Fitting a Nanobody to a Head-Tail Connector Protein

How does a binder grip a surface that is greasy in one place and charged in the next? The site here pairs a helix, whose leucines sit close to charged side chains, with a short strand whose backbone can still form hydrogen bonds. Loops rich in proline surround them. A good partner has to bury oily side chains, answer the charges and satisfy the exposed backbone, all at once.

The target is a head-tail connector protein from Thauera, possibly one domain of it. The binder is a nanobody, a single antibody domain that makes contact mainly through three loops, CDR1, CDR2 and CDR3. All structures and binding effects here are computed, not measured; plausible as they are, they remain predictions.

Target sequence: MSPSLTDLKAFLRVTHDDDDALLTRLMGSALREALAWMDDARLPAVPGPAVEVDLPEDVVQGAFLLVQADYDGDPAKREGYRKAACSLLRPYSKVL
Starting binder sequence: QVQLVESGGGSVQPGESLRLSCQASGRTLQVAYMAWYRQAPGKQRELVARITSSGGTRYGDSAWGRFTISRDNTRNTVYLQMTSLNVEDTAVYYCNGLYVEDDEYFTVYQYWGRGTQVTVSS

Predicted complex (target, then binder):
């Protein structure tokens, strides 16, 4: 499943469009960080044309929490959001 | 579309070195990571090394201590420096990349190269 900006805004409870450019940048960065947790065992292993990756919902949720950590702006909450994201992402990594 | 093209394979003797290159071309997407895999005849494809967009690296068990992955962001190229090669390293080496579109849909794509043959024989 591919997350959308609309899905991210719903998770964050953002109802305006003023931050769409910022949220797009944060989500791209968060998703790249989340994907670095995933080992190749969860991905197709054959050579071939481009394959769209169907992301597990937990990986998408983990990326959303990473965005929330940076978007919220409260340093005291940031570590908590990041820990929650890592908990969702850890099962996708062979390096536990 | 992104295309990954491997080069640098060939035949060498045990103990020698090779450097593989993987160049990404075509439409540029934001990379999450790039990796080298290998597959010997009759065996499963295995991770050799991977490098993330932030420079973090991970190595498969067979590559530890002998191979180094690196990335040249200005050329969209990933390298695999292989040293102390032995017969068990004989395989087709494949480049892999995981890319994210930075638009409102954040589509994730996986790309594979066609592979480059490495043969180690005395």
């Amino acid at each position: 499943m591919s997350p959308s900006l609309t899905d991210l805004k719903a998770f964050l409870r953002v109802t305006h469009d003023d931050d769409d450019a910022l949220l797009t940048r944060l989500m791209g960065s968060a998703l790249r960080e989340a994907l670095a947790w995933m080992d190749d065992a969860r991905l197709p292993a054959v050579p071939g044309p481009a394959v769209e990756v169907d992301l597990p919902e937990d990986v998408v949720q983990g990326a959303f929490l990473l965005v929330q950590a940076d978007y919220d702006g409260d340093p005291a909450k940031r570590e908590g959001y990041r820990k929650a994201a890592c908990s969702l992402l850890r099962p996708y990594s062979k390096v536990l | 579309q992104v295309q990954l093209v491997e080069s640098g394979g060939g035949s060498v003797q045990p103990g020698e070195s090779l450097r593989l290159s993987c160049q990404a071309s075509g439409r540029t997407l934001q990379v999450a990571y790039m990796a080298w895999y290998r597959q010997a005849p009759g065996k499963q494809r295995e991770l050799v090394a991977r490098i993330t967009s932030s420079g973090g690296t991970r190595y498969g068990d067979s590559a530890w201590g002998r191979f180094t992955i690196s990335r040249d962001n200005t050329r969209n190229t990933v390298y695999l420096q292989m040293t102390s090669l032995n017969v068990e390293d004989t395989a087709v080496y494949y480049c892999n990349g995981l890319y994210v579109e930075d638009d409102e849909y954040f589509t994730v794509y996986q790309y594979w190269g066609r592979g480059t043959q490495v043969t180690v024989s005395s």

Numbers simply count along each chain. All mutations are in the binder. Each candidate is compared with the parent sequence, the best design so far.

In the starting model, CDR3 does most of the work. Its F106 sits among the target's P3, L5, T24 and M27, and V108 lies against L31, L35, V53 and L55. In CDR2, the side chain of R50 hydrogen-bonds to the target backbone at A36 and M38.

Q: The first candidate is D102Q + F106L, both in CDR3. D102 only grazes the target's T24, while F106 fills a pocket formed by P3, S4, L5, T24, M27 and G28. If you have time, could you check whether this pair gives the target a stronger partner than the parent sequence?
A: No, a weaker one is predicted, so the parent sequence stays. Q102 gains a hydrogen bond to the backbone of T24, but L106 keeps only M27 and G28 from the old pocket, adding L31 and a backbone pairing with P3. Leucine is smaller than phenylalanine and not aromatic, which probably leaves the pocket less well filled.

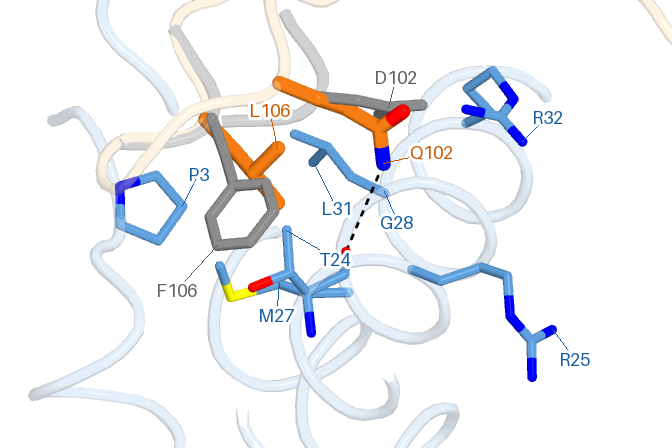
Close-up of F106L and D102Q near the target's P3, T24, M27 and R32, with old side chains gray, new ones orange and the target blue. Here and below, any dashes link polar atoms that lie close in one sampled model; the text counts only contacts that most of the models share.

Q: Next comes L29E + D102E + D103G + Y109F. L29, in CDR1, has no steady contact; D102 and D103 only skim T24; Y109 lies against the target's E52. Is predicted binding diminished in this variant?
A: No; it is enhanced, and all four mutations join the parent sequence. E102 now reaches G28 and forms a salt bridge with the target's R32, a natural match of opposite charges. F109 stays on E52, while E29 and G103 touch nothing steadily. Nearby, Y105 settles on S2 and S4. The four arrive together, so none can claim the gain.

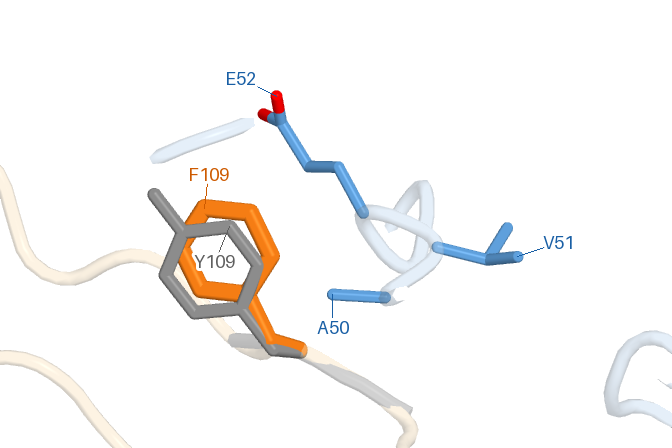
Close-up of Y109F near the target's A50, V51 and E52.

Q: V100A + Y105V trims two CDR3 side chains. V100 rests on the target's L31 and R32, and Y105 on S2 and S4. For my report I need a short answer: what is the expected effect on binding?
A: It is expected to diminish binding, and the parent sequence is kept. A100 hardly reaches L31, and V105 holds S2 but loses S4. A new salt bridge between the binder's R50 and the target's D39 doesn't make up for this. The likely reason is lost bulk at both positions.

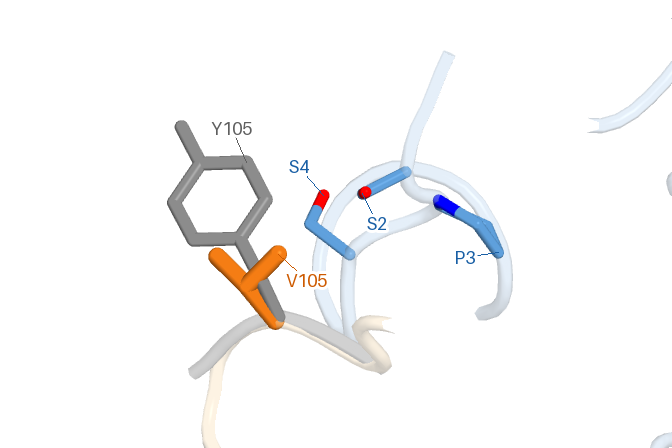
Close-up of Y105V near the target's S2, P3 and S4.

Q: A32S + Y33F + S53R + Y105S spans all three loops. A32 touches the target's R32 and L35, Y33 sits on L35, S53 touches nothing steadily, and Y105 covers S2 and S4. If we make these mutations, do we lose affinity?
A: Yes, predicted affinity falls, and none of the four is kept. S32 loses L35, F33 holds its place, and R53 finds no steady partner. S105 only brushes S2, P3 and S4. Serine is far smaller than tyrosine, so a thinner contact there may be part of the cause.

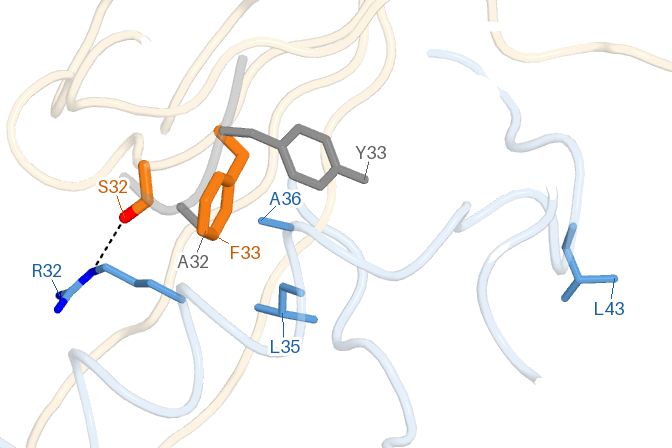
Close-up of A32S and Y33F near the target's R32, L35, A36 and L43.

Q: Q30S + L98V + Q110S shortens three side chains. Q30 grazes the target's R32, L98 lies on L35, and Q110 pairs with V51 through its backbone. If you have time, could you check whether this is a stronger partner than the parent sequence?
A: Yes, a stronger partner is predicted, and all three mutations are carried forward. Yet the visible contacts hardly improve: S30 still grazes R32, V98 now only skims L35, and S110 keeps its backbone pairing. E102 even gives up G28. The contacts do not explain this gain.

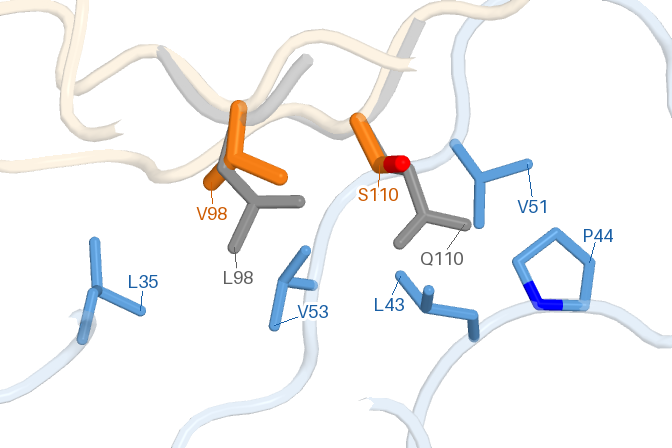
Close-up of Q110S and L98V near the target's L35, P44, V51 and V53.

Q: A32Q + R50W + E104K + V108I alters four contact positions. A32 touches the target's R32 and L35; R50 bonds through its side chain to the backbone of A36 and M38; E104 pairs backbone to backbone with L5; V108 does the same with V53 while resting on L35, V53 and L55. Is predicted binding diminished?
A: Yes, severely diminished, and the parent sequence stands. The model can't place this complex reliably, so no new contacts can be read from it. Tryptophan lacks arginine's charge and much of its hydrogen-bonding capacity, which may contribute, but nothing here separates the four mutations.

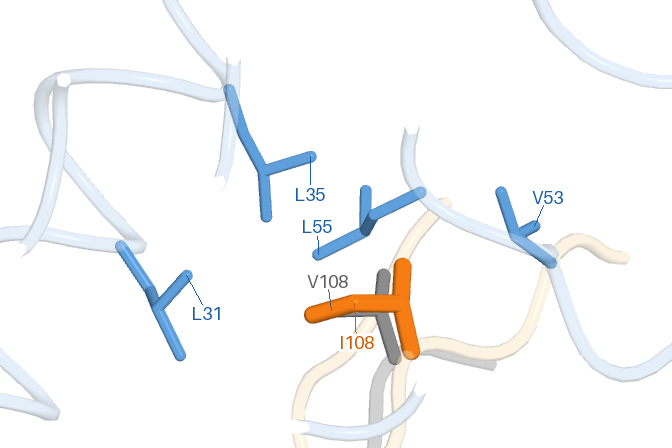
Close-up of V108I near the target's L31, L35, V53 and L55.

Q: R58I + T107R removes one arginine and adds another. R58, in CDR2, lightly brushes several target residues from A36 to D39, plus S93. T107, in CDR3, rests on E52. For my report, what is the expected effect on binding?
A: It is expected to enhance binding, and both mutations enter the parent sequence. I58 now lies against the target's K94. R107 stays on E52 and adds a salt bridge, a sensible pairing of opposite charges. Either mutation, or both, could be behind the gain.

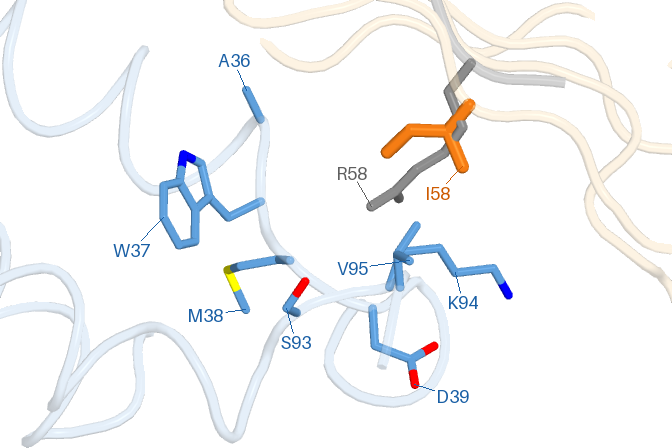
Close-up of R58I near the target's A36, M38, K94 and V95.

Q: I58M + R107M puts methionine at both of those positions. I58 covers the target's K94, and R107 both touches E52 and bridges to it. If we make this change, do we lose affinity?
A: Yes, predicted affinity falls, and the parent sequence remains. M58 still covers K94, and M107 still touches E52 but, being neutral, has no salt bridge. Y37 and W112 gain L43 as Y33 loses it. The missing bridge may matter, though the contacts alone do not settle the cause.

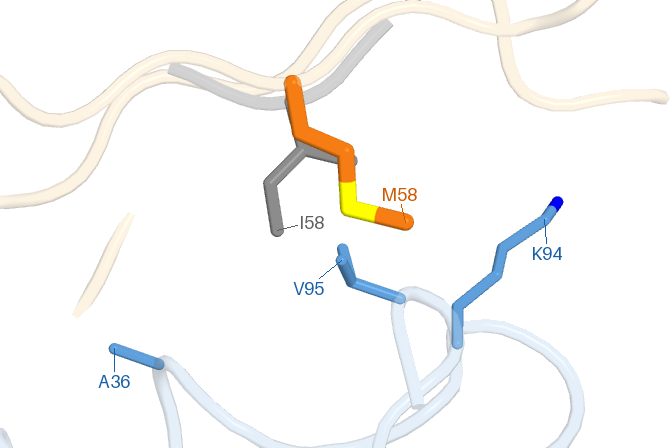
Close-up of I58M near the target's A36, K94 and V95.

Q: A32P + R50K + I58T + E104Q is the next candidate. A32 touches the target's R32 and L35, R50 bonds to the backbone of A36 and M38, I58 covers K94, and E104 pairs with L5 through its backbone. Could you check whether this is a stronger partner than the parent sequence?
A: No, a much weaker one is predicted, so nothing is carried forward. K50 keeps both hydrogen bonds and adds one at L35, and Q104 keeps its pairing. But P32 loses L35, and T58 leaves K94 for a faint touch on V95. Threonine is smaller and more polar than isoleucine, which may explain part of the drop.

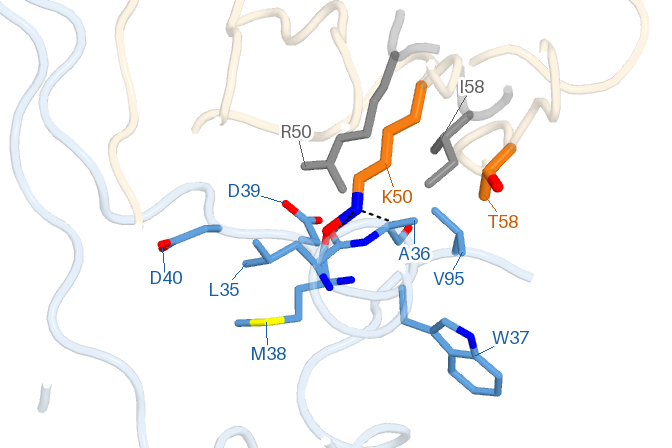
Close-up of R50K and I58T near the target's L35, A36, M38 and V95.

Q: I58F + V100L + Y105R enlarges or recharges three contact residues. I58 covers the target's K94, V100 rests on L31 and R32, and Y105 on S2 and S4. Is predicted binding diminished?
A: Yes, diminished, and the parent sequence stays, although new contacts abound. R105 touches S2, P3 and S4, bonds to the backbone of S2 and bridges to the acidic D7. L100 adds G28, and F58 moves to V95. Meanwhile E102 loses both G28 and its salt bridge with R32. Such losses may outweigh the gains.

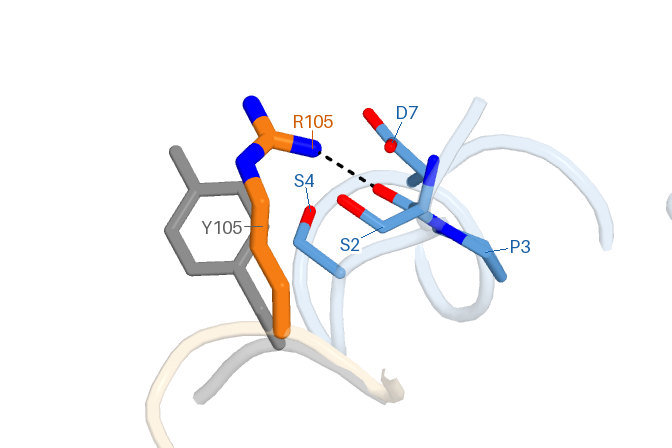
Close-up of Y105R near the target's S2, P3, S4 and D7.

Q: V31H + E104Y + V108L + Y111L follows. V31 skims the target's R32, E104 pairs with L5 through its backbone, V108 pairs with V53 and sits on L35, V53 and L55, and Y111 lies on A50. What is the expected effect on binding?
A: It is expected to diminish binding, and the parent sequence is unchanged. Y104 keeps its pairing and gains S4 and T6, with a hydrogen bond to T6. H31, L108 and L111 reproduce the old contacts, while V100 lets go of R32. The contacts give no clear reason for the drop.

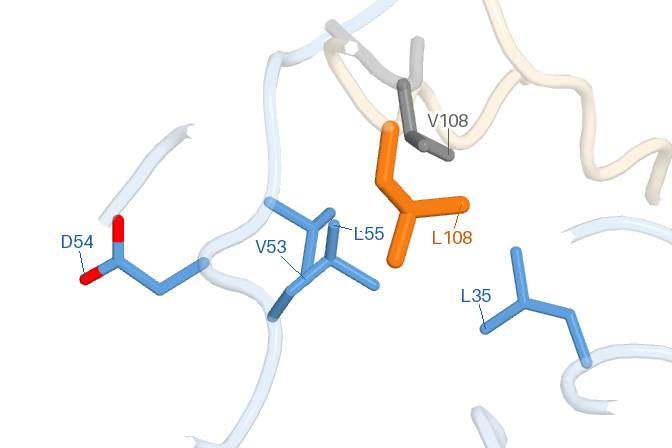
Close-up of V108L near the target's L35, V53, D54 and L55.

Q: V100F + E104Q tries an aromatic ring on the helix. V100 rests on the target's L31 and R32, and E104 pairs with L5 through its backbone. If we make this change, do we lose affinity?
A: Yes, predicted affinity falls, and neither mutation is kept. F100 holds L31 and R32 and adds G28, while Q104 keeps the pairing. Around them, A32 loses R32, T52 loses A36 and E102 loses G28. The larger phenylalanine may be crowding its neighbors.

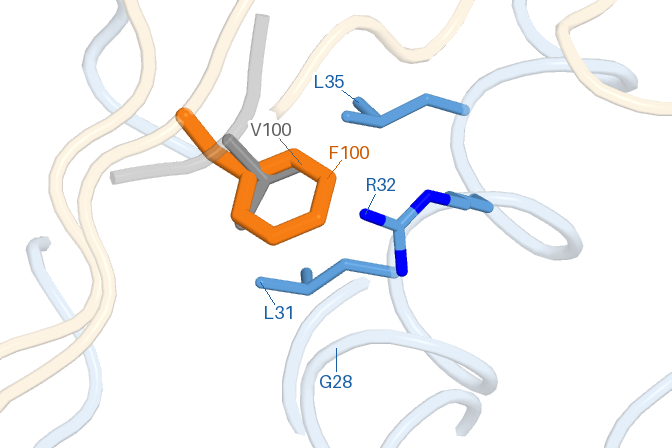
Close-up of V100F near the target's G28, L31, R32 and L35.

Q: T52R + E102H changes one residue in CDR2 and one in CDR3. T52 rests on the target's A36; E102 touches G28 and bridges to R32. Could you check whether this gives the target a stronger partner?
A: No, a much weaker one is predicted, and the parent sequence stays. R52 still rests on A36, but H102 gives up the salt bridge and shifts to T24. R50 also loses its hydrogen bond to the A36 backbone, and E104 its pairing with L5. Those broken bonds probably hurt, though which mutation breaks them is unclear.

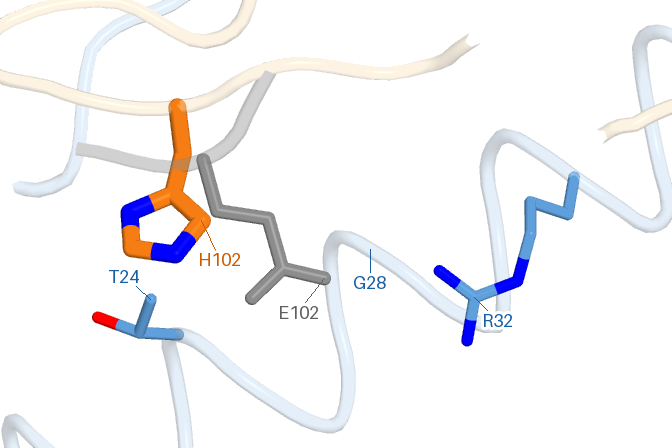
Close-up of E102H near the target's T24, G28 and R32.

Q: V31Y + E102S also removes the charge at 102. V31 skims the target's R32, while E102 touches G28 and bridges to R32. Is predicted binding diminished?
A: No, it is essentially undiminished, but with no gain the parent sequence is retained. Y31 still skims R32, and S102 only grazes T24 and G28. The salt bridge is gone, yet I58 gains L96, F109 gains A50 and W112 gains V46. These small gains may offset the loss.

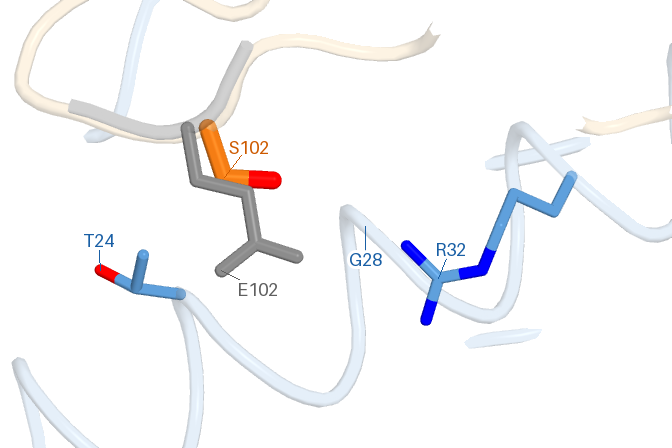
Close-up of E102S near the target's T24, G28 and R32.

Q: E102D + Y105H + F106H + Y111L reworks CDR3. E102 touches the target's G28 and bridges to R32; Y105 rests on S2 and S4; F106 pairs with P3 through its backbone and lies among P3, S4, L5, T24, M27 and L31; Y111 sits on A50. What is the expected effect on binding?
A: It is expected to diminish binding strongly, so the parent sequence stands. D102 keeps the bridge, H105 keeps both serines, and L111 adds P49. H106 gains hydrogen bonds to the backbone of T24 and G28, but its side chain no longer covers P3, S4 or L5. Histidine is more polar than phenylalanine, so it probably suits this greasy pocket less.

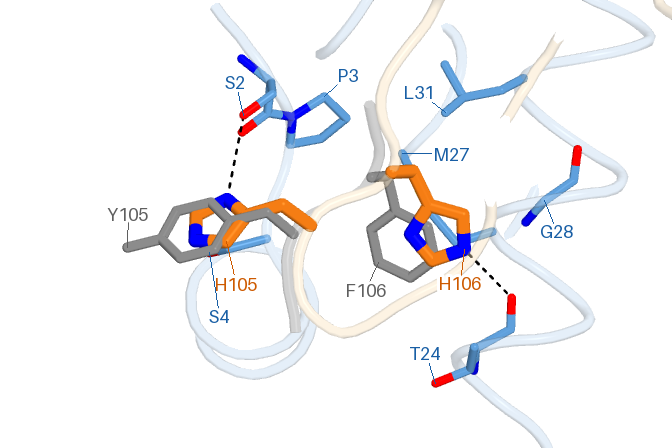
Close-up of F106H and Y105H near the target's S2, P3, T24, M27 and L31.

Q: V98F + F106I adds a ring at one position and removes one at another. V98 skims the target's L35; F106 fills the pocket just described. If we make this change, do we lose affinity?
A: Yes, predicted affinity falls sharply, and the parent sequence is kept. F98 gains firm contact with L35 and V53. I106 keeps the backbone pairing with P3 but touches only M27 and L31 with its side chain. Y33 loses L43, and V100 loses L31. Isoleucine is smaller than phenylalanine and has no ring, a likely part of the cost.

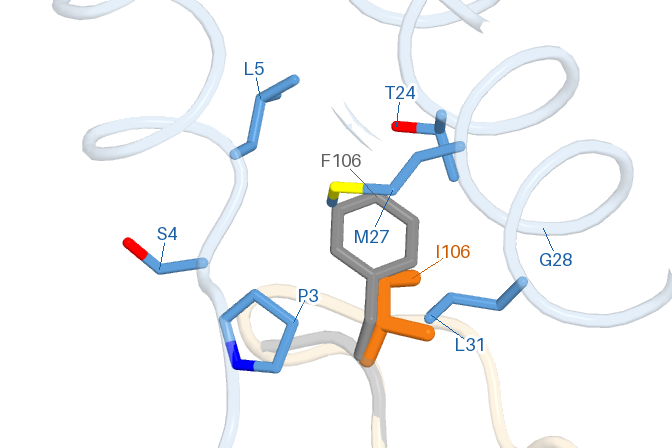
Close-up of F106I near the target's P3, L5, T24, M27 and L31.

Q: V31P + Y99F + R107T + F109Y is another four-part change. V31 skims the target's R32, Y99 touches nothing steadily, R107 touches E52 and bridges to it, and F109 also rests on E52. Could you check whether this is a stronger partner than the parent sequence?
A: No, a roughly equivalent one is predicted, so the parent sequence stays. P31, F99 and Y109 match the old contacts. T107 still touches E52 but, being uncharged, forms no salt bridge. That bridge may add little overall, or another mutation may compensate for it.

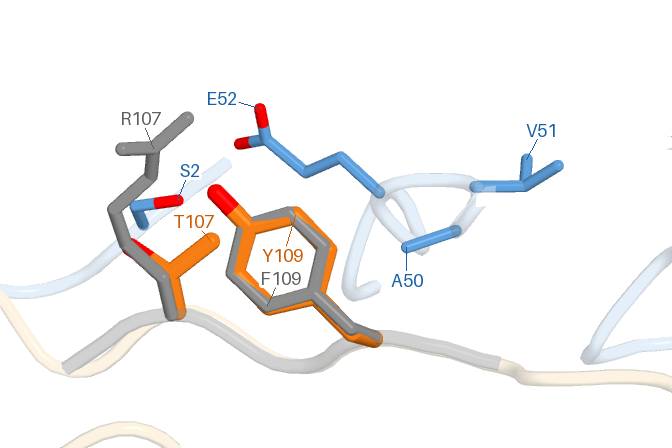
Close-up of F109Y and R107T near the target's A50, V51 and E52.

The best design overall is therefore the parent sequence set by R58I + T107R, which also carries the seven mutations accepted before them. It is predicted to bind far better than the starting design.

Final binder sequence: QVQLVESGGGSVQPGESLRLSCQASGRTESVAYMAWYRQAPGKQRELVARITSSGGTIYGDSAWGRFTISRDNTRNTVYLQMTSLNVEDTAVYYCNGVYVEEGEYFRVFSYWGRGTQVTVSS

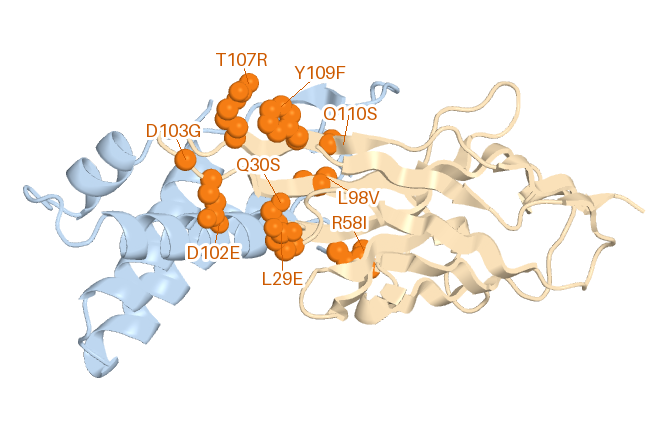
The whole final complex, with the target pale blue, the binder pale orange and the side chains that differ from the start shown as orange spheres.

What does this target want from a binder? Above all, the predictions favor a large aromatic side chain at 106, in the pocket around P3, T24 and M27: leucine, histidine and isoleucine all come with predicted losses. They also favor tyrosine at 105 beside S2 and S4, and valine at 100 against L31 and R32, where smaller and larger replacements alike sit in candidates predicted to be weaker. The predictions also favor keeping V108 on L35, V53 and L55, and R50 bonded to the backbone of A36 and M38. At 58, isoleucine over K94 is the best choice seen.

Charge is a softer requirement. Glutamate at 102 can pair with R32, and arginine at 107 with E52, but candidates lacking either bridge can match the parent sequence in the predictions. Position 31 also seems tolerant.

Avoid shrinking or adding polarity to the 106 side chain, and don't assume that extra contacts mean stronger predicted binding: several candidates gain them and still fall behind. Since every candidate combines mutations, each of these lessons is a lead to test one change at a time, not a settled rule.